# A nanobody at the histidine face of HPr

A single histidine distinguishes this site on the phosphocarrier protein HPr from Bacillota: it relays a phosphoryl group during sugar uptake. The binder is a 119-residue nanobody, with both chains numbered sequentially. All structures and binding effects here are computed, not measured, and may be mistaken.

Target sequence: MKSRTYTIQNSIGLHARPAALFVKQATEFDAKIKVLKDSKEADAKSIISIMALGAKKGTDIMITADGPDDEKAIDALIKLLDSFTD

Starting nanobody: QVQLAETGGGLVQPGGARTLSCAASESSYLILGMGWYRQAPGKPRELVAEITILLQEDYGDSLKGRFTISRDNAANTVNLQMNNLAPEDTALYYCNAFTLYRNLFDDYWGQGTQVTVSS

A model of the two together, with the target as the first chain:
């Protein structure tokens, strides 16, 4: 199991369209992937769960991945989050 | 396919108010978000407001406070209340729906409704 903290940088955060891209990429991996914000936990492969986090600019999240491709999943998702520009 | 029916455009005086409405006519799609974008001549299309199926709202820069979005999930209808309208708000206003169908995410757009603010 691997985990990494990330601070949301894009102005609109993880809602609707960025969340859809995040979920779509997460589903490409076999690992069980979760995103934690405060005391909330979201399945990274569930669009409704990710949207419900309400993660916006400046929000700290922790991405955890448990599975054979855990490092690749985290690296890809962090790279995707970094690509979200205003 | 999602079809969007926009209403509420027209001519309005500076300082006036107007409500735009949009209804989506499709039951097979999960409509994750609905909202409004606008485009003035010679300018790029910009976000005005959007609201998710979870009723989370987002607004374009400096529009919060003057503009209020609301959504009726049962009717798949979104409303935009616009207050204190100024000539700078003159634009073609487009309804948007962001959808999920059979693991595919997609955007659907209305034809646009014109709002013109002039004295």
């Amino acid at each position: 199991m691997k985990s990494r903290t990330y601070t949301i940088q894009n102005s609109i955060g993880l809602h609707a369209r960025p969340a859809a891209l995040f979920v779509k990429q997460a589903t490409e991996f076999d690992a069980k992937i979760k995103v934690l914000k405060d005391s909330k936990e979201a399945d990274a492969k569930s669009i409704i769960s990710i949207m419900a986090l309400g993660a916006k600019k400046g929000t700290d999240i922790m991405i955890t991945a448990d599975g054979p491709d855990d490092e690749k999943a985290i690296d890809a998702l962090i790279k995707l989050l970094d690509s979200f520009t205003d | 396919q999602v079809q969007l029916a926009e209403t509420g455009g027209g001519l309005v005086q500076p300082g006036g108010a107007r409500t735009l409405s949009c209804a989506a006519s499709e039951s097979s799609y999960l409509i994750l978000g609905m909202g409004w974008y606008r485009q003035a001549p010679g300018k790029p299309r910009e976000l005005v407001a959007e609201i998710t199926i979870l009723l989370q709202e987002d607004y374009g820069d400096s529009l919060k406070g003057r503009f209020t979005i609301s959504r009726d999930n049962a009717a798949n209808t979104v409303n935009l209340q616009m207050n204190n309208l100024a000539p700078e708000d003159t634009a073609l206003y487009y309804c948007n729906a962001f959808t999920l169908y059979r693991n595919l995410f997609d955007d659907y757009w209305g034809q646009g409704t014109q709002v013109t603010v002039s004295s």

The target's His15 lies in a loop beside the helical Ala16, Arg17 and Ala20, and helical Ile47, Ile48, Met51 and Ala52 offer a hydrophobic patch. Each trial mutates the running best, initially the starting nanobody.

## Around the target's Arg17 and Met51

Problem 1. What do T52V in CDR2 and D107Q in CDR3 do together?

Solution. The variant ranks far worse. Binder Thr52 originally rests against the target's Met51, and Asp107 forms a salt bridge with its Arg17. Valine removes a hydroxyl and glutamine a charge. The mutant cannot be placed reliably, so its contacts are unknown.

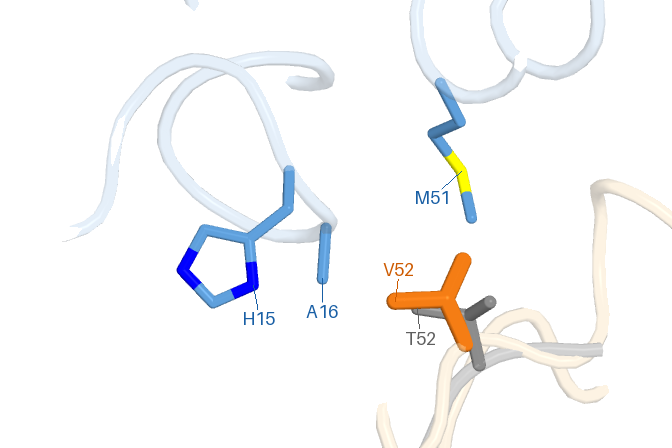
T52V, laid onto the earlier design's pose near target His15, Ala16 and Met51, with the old side chain gray, the new orange and target residues blue. Dashes in these pictures mark polar contacts in a single prediction; the discussion ignores those that don't recur across predictions.

Problem 2. How does L32I in CDR1 fare with L54W in CDR2?

Solution. Predicted binding is much weaker. Binder Leu32 meets the target's Ile47, and Leu54 covers its Met51 and Ala52. Altered branching or tryptophan's bulk might spoil that fit, but no dependable pose emerges.

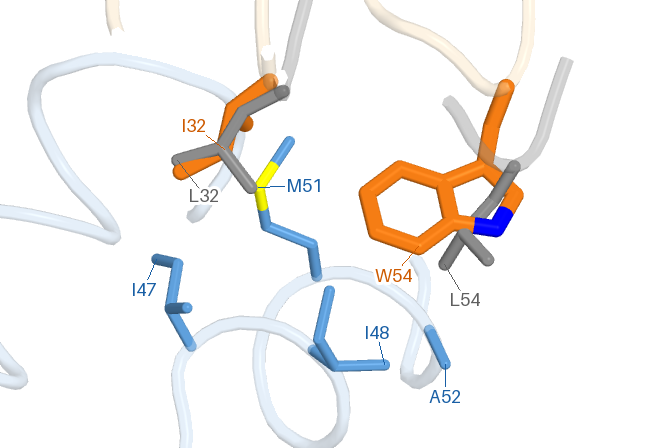
L54W and L32I beside target Ile47, Ile48, Met51 and Ala52.

Problem 3. What follows from E50L and L54Y, both in CDR2?

Solution. Predicted affinity is far lower. Binder Glu50 hydrogen-bonds to the target's His15 and pairs with its Arg17, neither of which leucine can do. Tyrosine also enlarges position 54. The pose is too uncertain to separate these effects.

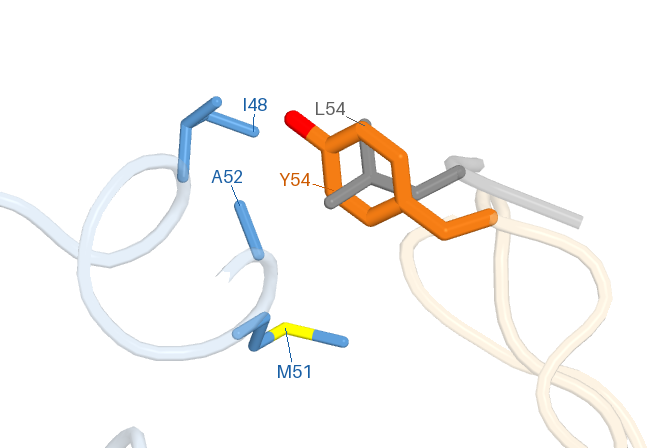
L54Y near target Ile48, Met51 and Ala52.

## The His15 loop and its neighbouring helices

Problem 4. How do I53L and D58I in CDR2 compare?

Solution. This pair ranks better and becomes the running best. Binder Ile53 only grazes the target's Ile48 and Met51, whereas Leu53 settles against Ile48. Ile58 keeps the aspartate's contact with target His15 and also reaches Ile12. Either gain in hydrophobic packing could be responsible.

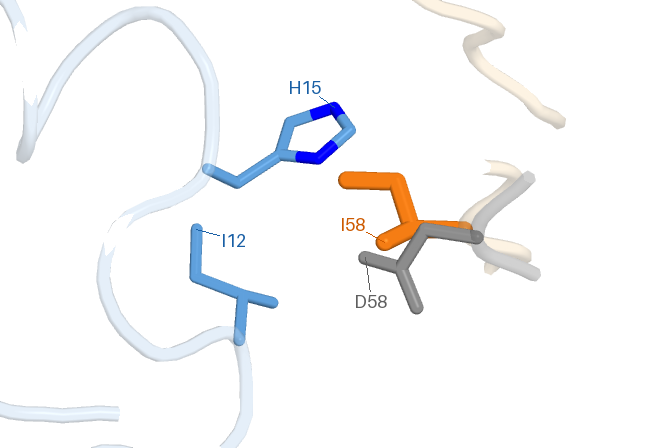
D58I beside target Ile12 and His15.

Problem 5. What does adding a methyl group through G33A in CDR1 do?

Solution. The design is predicted to bind much more tightly, and Ala33 is kept. Glycine has no lasting target contact, while alanine just brushes the target's Ala16. So light a touch hardly explains the gain; the methyl may fill a small gap or steady the backbone.

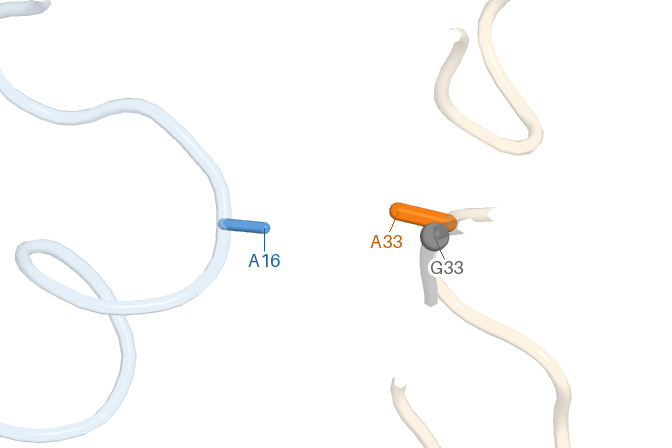
G33A next to target Ala16.

Problem 6. What happens with L54V and I58M in CDR2 plus D107E in CDR3?

Solution. The result ranks far worse. Binder Val54 retains the target's Met51 but loses its Ala52. Met58 still meets Ile12 and His15, and Glu107 keeps the Arg17 salt bridge. Elsewhere, binder Thr52 leaves Met51 and Phe105 leaves Ile47. Looser hydrophobic packing is a plausible cause, though no mutation is isolated.

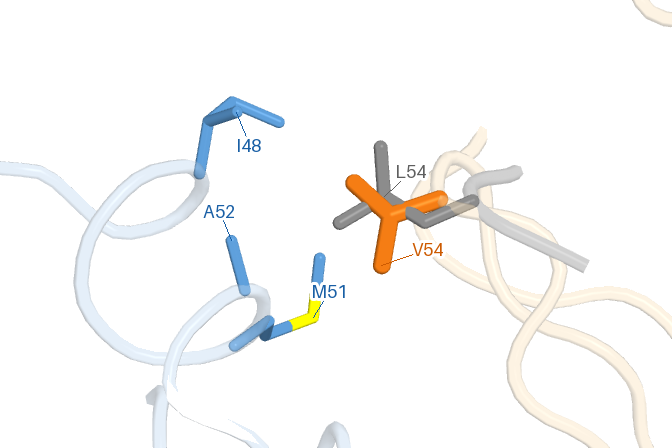
L54V near target Ile48, Met51 and Ala52.

Problem 7. What is the effect of F105G in CDR3?

Solution. Predicted affinity is lower. The binder's phenylalanine spans the target's Ala20, Lys24 and Ile47, and glycine maintains none of these contacts. Binder Leu100 now leans on Ile47, apparently without replacing the ring's broad coverage.

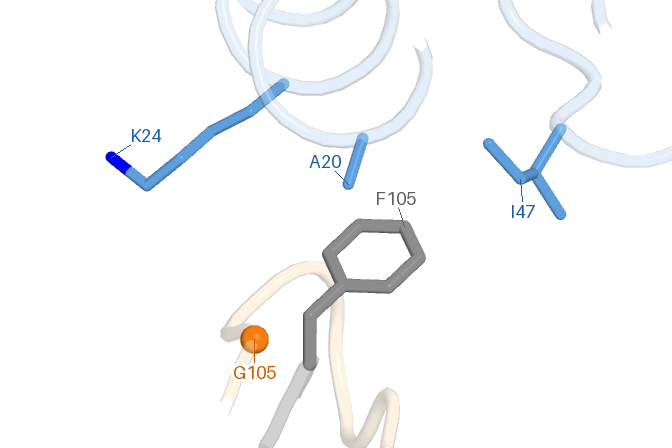
F105G opposite target Ala20, Lys24 and Ile47.

Problem 8. How does A33T in CDR1 rank?

Solution. It ranks worse. Threonine skims the target's His15 and Arg17 as well as Ala16, without packing firmly against any. Since alanine beats both glycine and threonine, the space probably suits a methyl better than a branched, polar group.

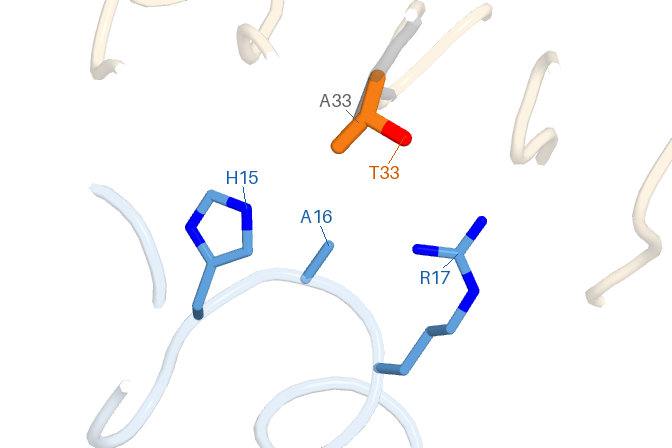
A33T beside target His15, Ala16 and Arg17.

Problem 9. What comes of L53Y and Q56K in CDR2 with L100Y in CDR3?

Solution. Predicted binding is far weaker. Binder Tyr53 has only a faint hold on the target's Ile48. Lys56 gives up glutamine's hydrogen bond to the Met51 backbone and lies against His15, from which binder Glu50 loses its hydrogen bond and Ile58 its packing. Binder Leu32 also leaves Met51. New packing of Tyr100 on target Ile47 and Leu30 on Ile48 evidently fails to compensate.

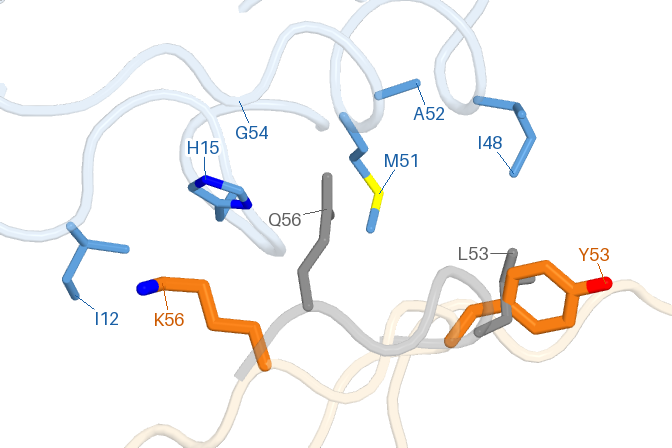
Q56K and L53Y among target Ile12, His15, Ile48, Met51, Ala52 and Gly54.

Problem 10. How do A33L in CDR1, L53V in CDR2 and N96I in CDR3 fare?

Solution. Together they rank much worse. Binder Leu33 presses on the target's His15 and Ala16, the shorter Val53 merely grazes Ile48 and Met51, and Ile96 cannot reproduce asparagine's hydrogen bond to Arg17. The binder's Glu50 bond to His15 and Leu32 contact with Met51 also vanish. Crowding and lost polar bonds may both contribute.

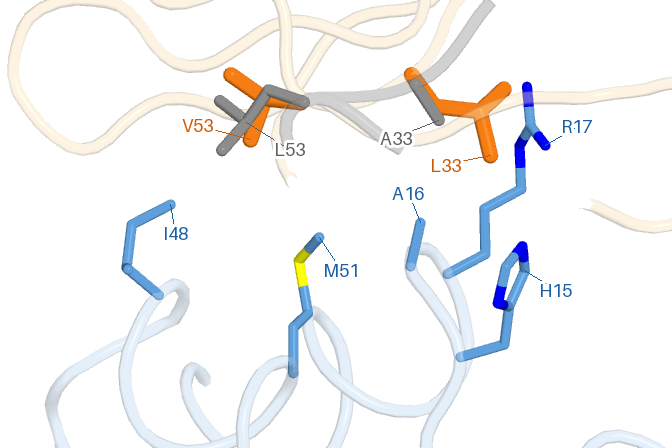
A33L and L53V with target His15, Ala16, Arg17, Ile48 and Met51.

## CDR3 and the helical face

Problem 11. What does F105H, exchanging one ring for another in CDR3, do?

Solution. The variant is predicted to bind more weakly. Histidine keeps the target's Ala20 but loses Lys24 and Ile47. Binder Thr52 gains contact with His15, while Leu32 slips off Met51. A smaller, more polar ring seems less suited to this surface.

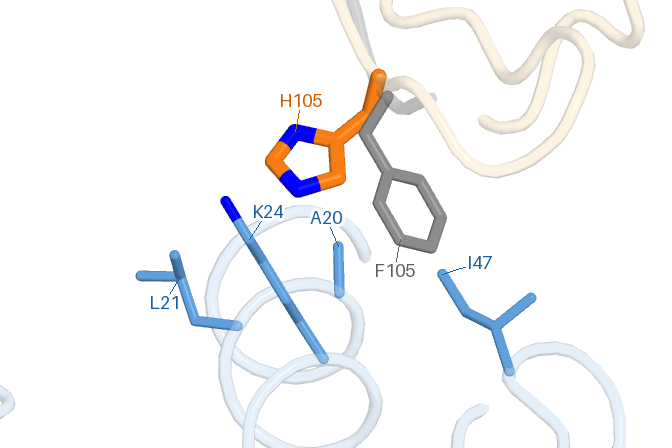
F105H near target Ala20, Leu21, Lys24 and Ile47.

Problem 12. What results from L55Q in CDR2 with L100D and N103Y in CDR3?

Solution. Predicted affinity is higher, and all three mutations enter the running best. Binder position 55 stays clear of the target, and Asp100 grazes its Ile47 as leucine did. Where Asn103 had no stable contact, tyrosine lies against the target's Val23 and Thr27 and hydrogen-bonds to its Lys45 backbone. That makes Tyr103 the likeliest contributor, although it is not tested alone.

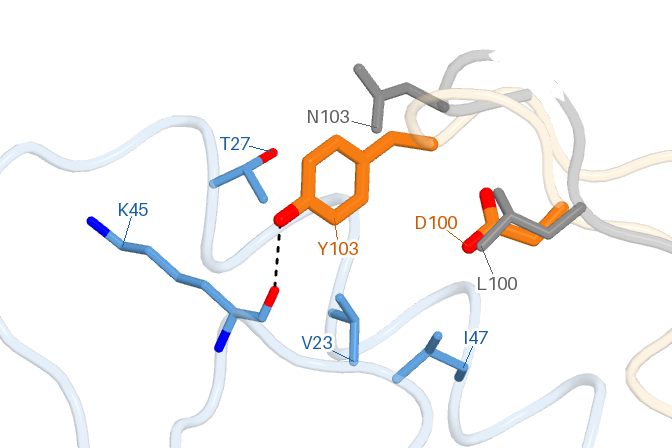
N103Y and L100D with target Val23, Thr27, Lys45 and Ile47.

Problem 13. How does L32W in CDR1 perform with Y103Q in CDR3?

Solution. The pair ranks far worse. Binder Gln103 loses all of tyrosine's contacts. Trp32 extends from the target's Ile47 onto Ile48 and Met51, and binder Leu54 gains Ile48. However, binder Leu53 loses Ile48, Phe105 loses Lys24, and Glu50 loses its His15 hydrogen bond. The large indole may displace its neighbours, compounding the loss of tyrosine.

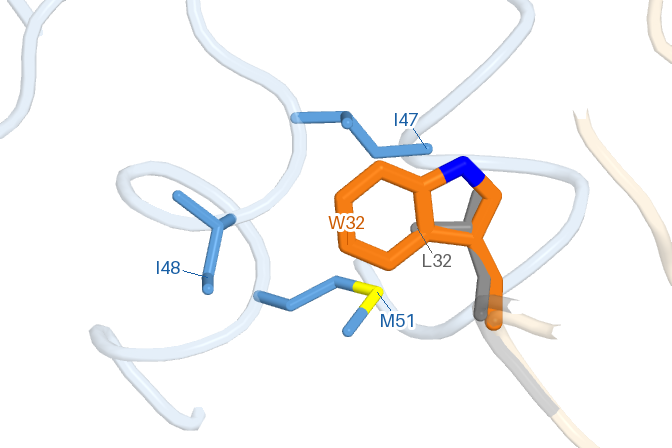
L32W against target Ile47, Ile48 and Met51.

Problem 14. What happens with A33E in CDR1, T52S in CDR2 and F105I in CDR3?

Solution. Predicted binding is weaker. Binder Glu33 contacts the target's Ala16 and hydrogen-bonds to His15, while Glu50 loses its bonds to both His15 and Arg17, perhaps because the acids compete. Ser52 only skims His15 and Met51, and Ile105 retains just Ala20. Binder Leu30 and Asp100 gain packing on target Ile48 and Ile47, respectively, apparently too little to offset this.

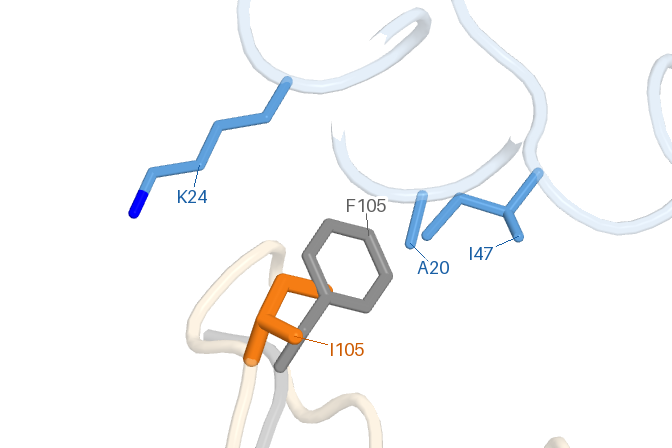
F105I facing target Ala20, Lys24 and Ile47.

## CDR2 between the target's His15 and Met51

Problem 15. What does Q56L in CDR2 do on its own?

Solution. Predicted affinity is much lower. Leucine cannot make glutamine's hydrogen bond to the target's Met51 backbone and instead rests against His15. Binder Glu50 loses its His15 hydrogen bond, while Leu30 gains target Ile48. Lys56 accompanied the same shifts, suggesting that the glutamine amide helps hold CDR2 in position.

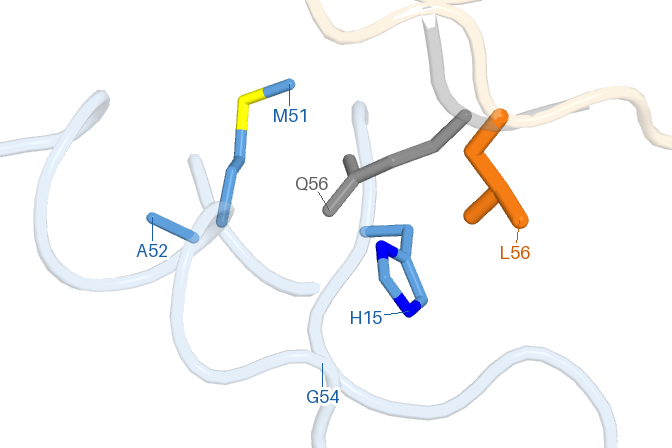
Q56L near target His15, Met51, Ala52 and Gly54.

Problem 16. How do L54W and Q56T in CDR2 combine with F105H in CDR3?

Solution. They rank far worse, with no trustworthy pose. Tryptophan enlarges the binder residue over the target's Met51 and Ala52, threonine may be too short to bond to the Met51 backbone, and histidine at 105 has already fared worse alone. Their separate shares cannot be assigned.

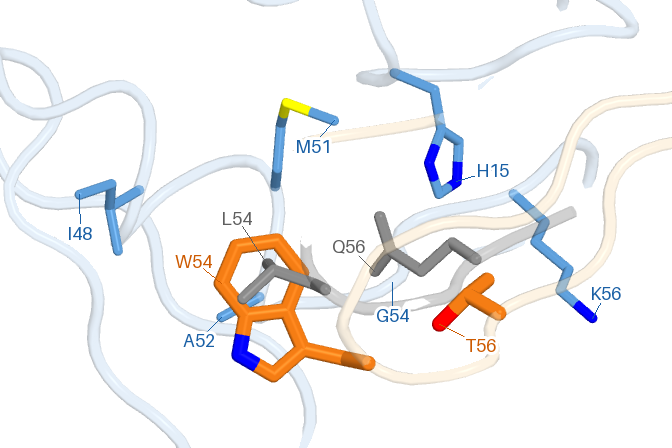
L54W and Q56T with target His15, Ile48, Met51, Ala52, Gly54 and Lys56.

Problem 17. What is the effect of E50M in CDR2 with F105V in CDR3?

Solution. The design is predicted to bind far more weakly. Methionine lacks the carboxylate that engages the target's His15 and Arg17, and valine offers less surface to its Ala20, Lys24 and Ile47. As in the other trial replacing Glu50, the complex cannot be modelled reliably.

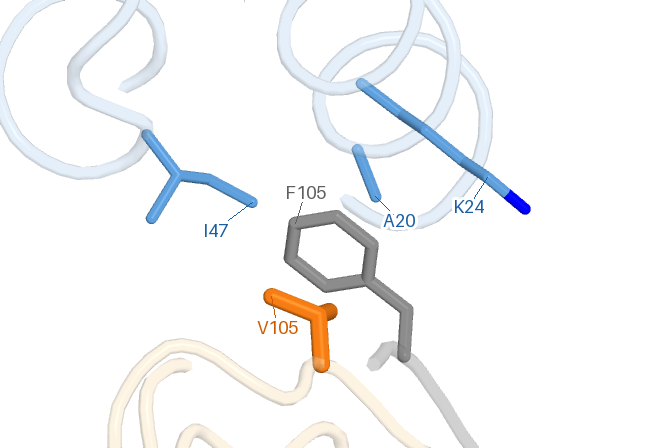
F105V opposite target Ala20, Lys24 and Ile47.

## The whole interface

The overall best comes from trial 12 and carries G33A, I53L, L55Q, D58I, L100D and N103Y. It ranks far better than the start, and its interface is predicted with confidence.

Final nanobody: QVQLAETGGGLVQPGGARTLSCAASESSYLILAMGWYRQAPGKPRELVAEITLLQQEIYGDSLKGRFTISRDNAANTVNLQMNNLAPEDTALYYCNAFTDYRYLFDDYWGQGTQVTVSS

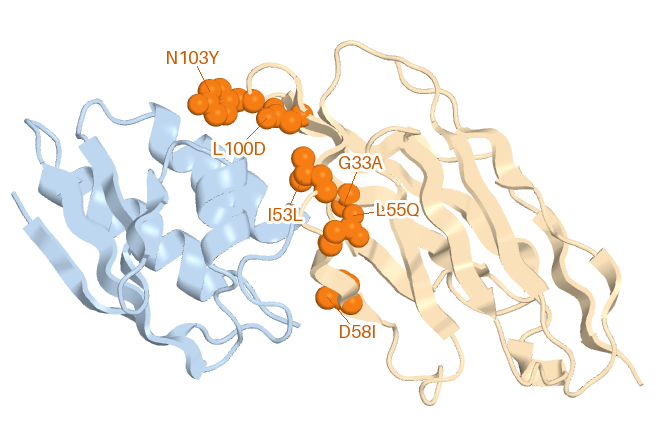
The final complex, with the target pale blue, the binder pale orange and side chains that differ from the start as orange spheres.

The predictions favor polar partners for the target's His15 and Arg17. Binder Glu50 engages both, while Asn96 adds a hydrogen bond and Asp107 a salt bridge to Arg17. Binder Gln56 supplies an amide to the target's Met51 backbone, and position 33 does best with a small alanine beside its Ala16.

Around these, they favor fitted hydrophobic side chains: binder Leu32 on target Ile47, Leu53 on Ile48, Leu54 on Met51 and Ala52, and Ile58 on His15, with Thr52 also meeting Met51. Aromatic rings suit the helical face, where binder Phe98 covers target Ala16, Arg17 and Ala20, Phe105 spans Ala20, Lys24 and Ile47, and Tyr103 reaches Val23, Thr27 and the Lys45 backbone. Phe98 is never varied, and many other preferences rest on combined mutations.

The clearest things to avoid, from single mutations, are leucine at 56, glycine or threonine at 33, and glycine or histidine at 105. Combined mutations also caution against removing the charge at 50 or placing large rings at 32, 53 or 54. Added packing repeatedly fails to raise predicted affinity when the hydrogen bond from binder Glu50 to the target's His15 is lost.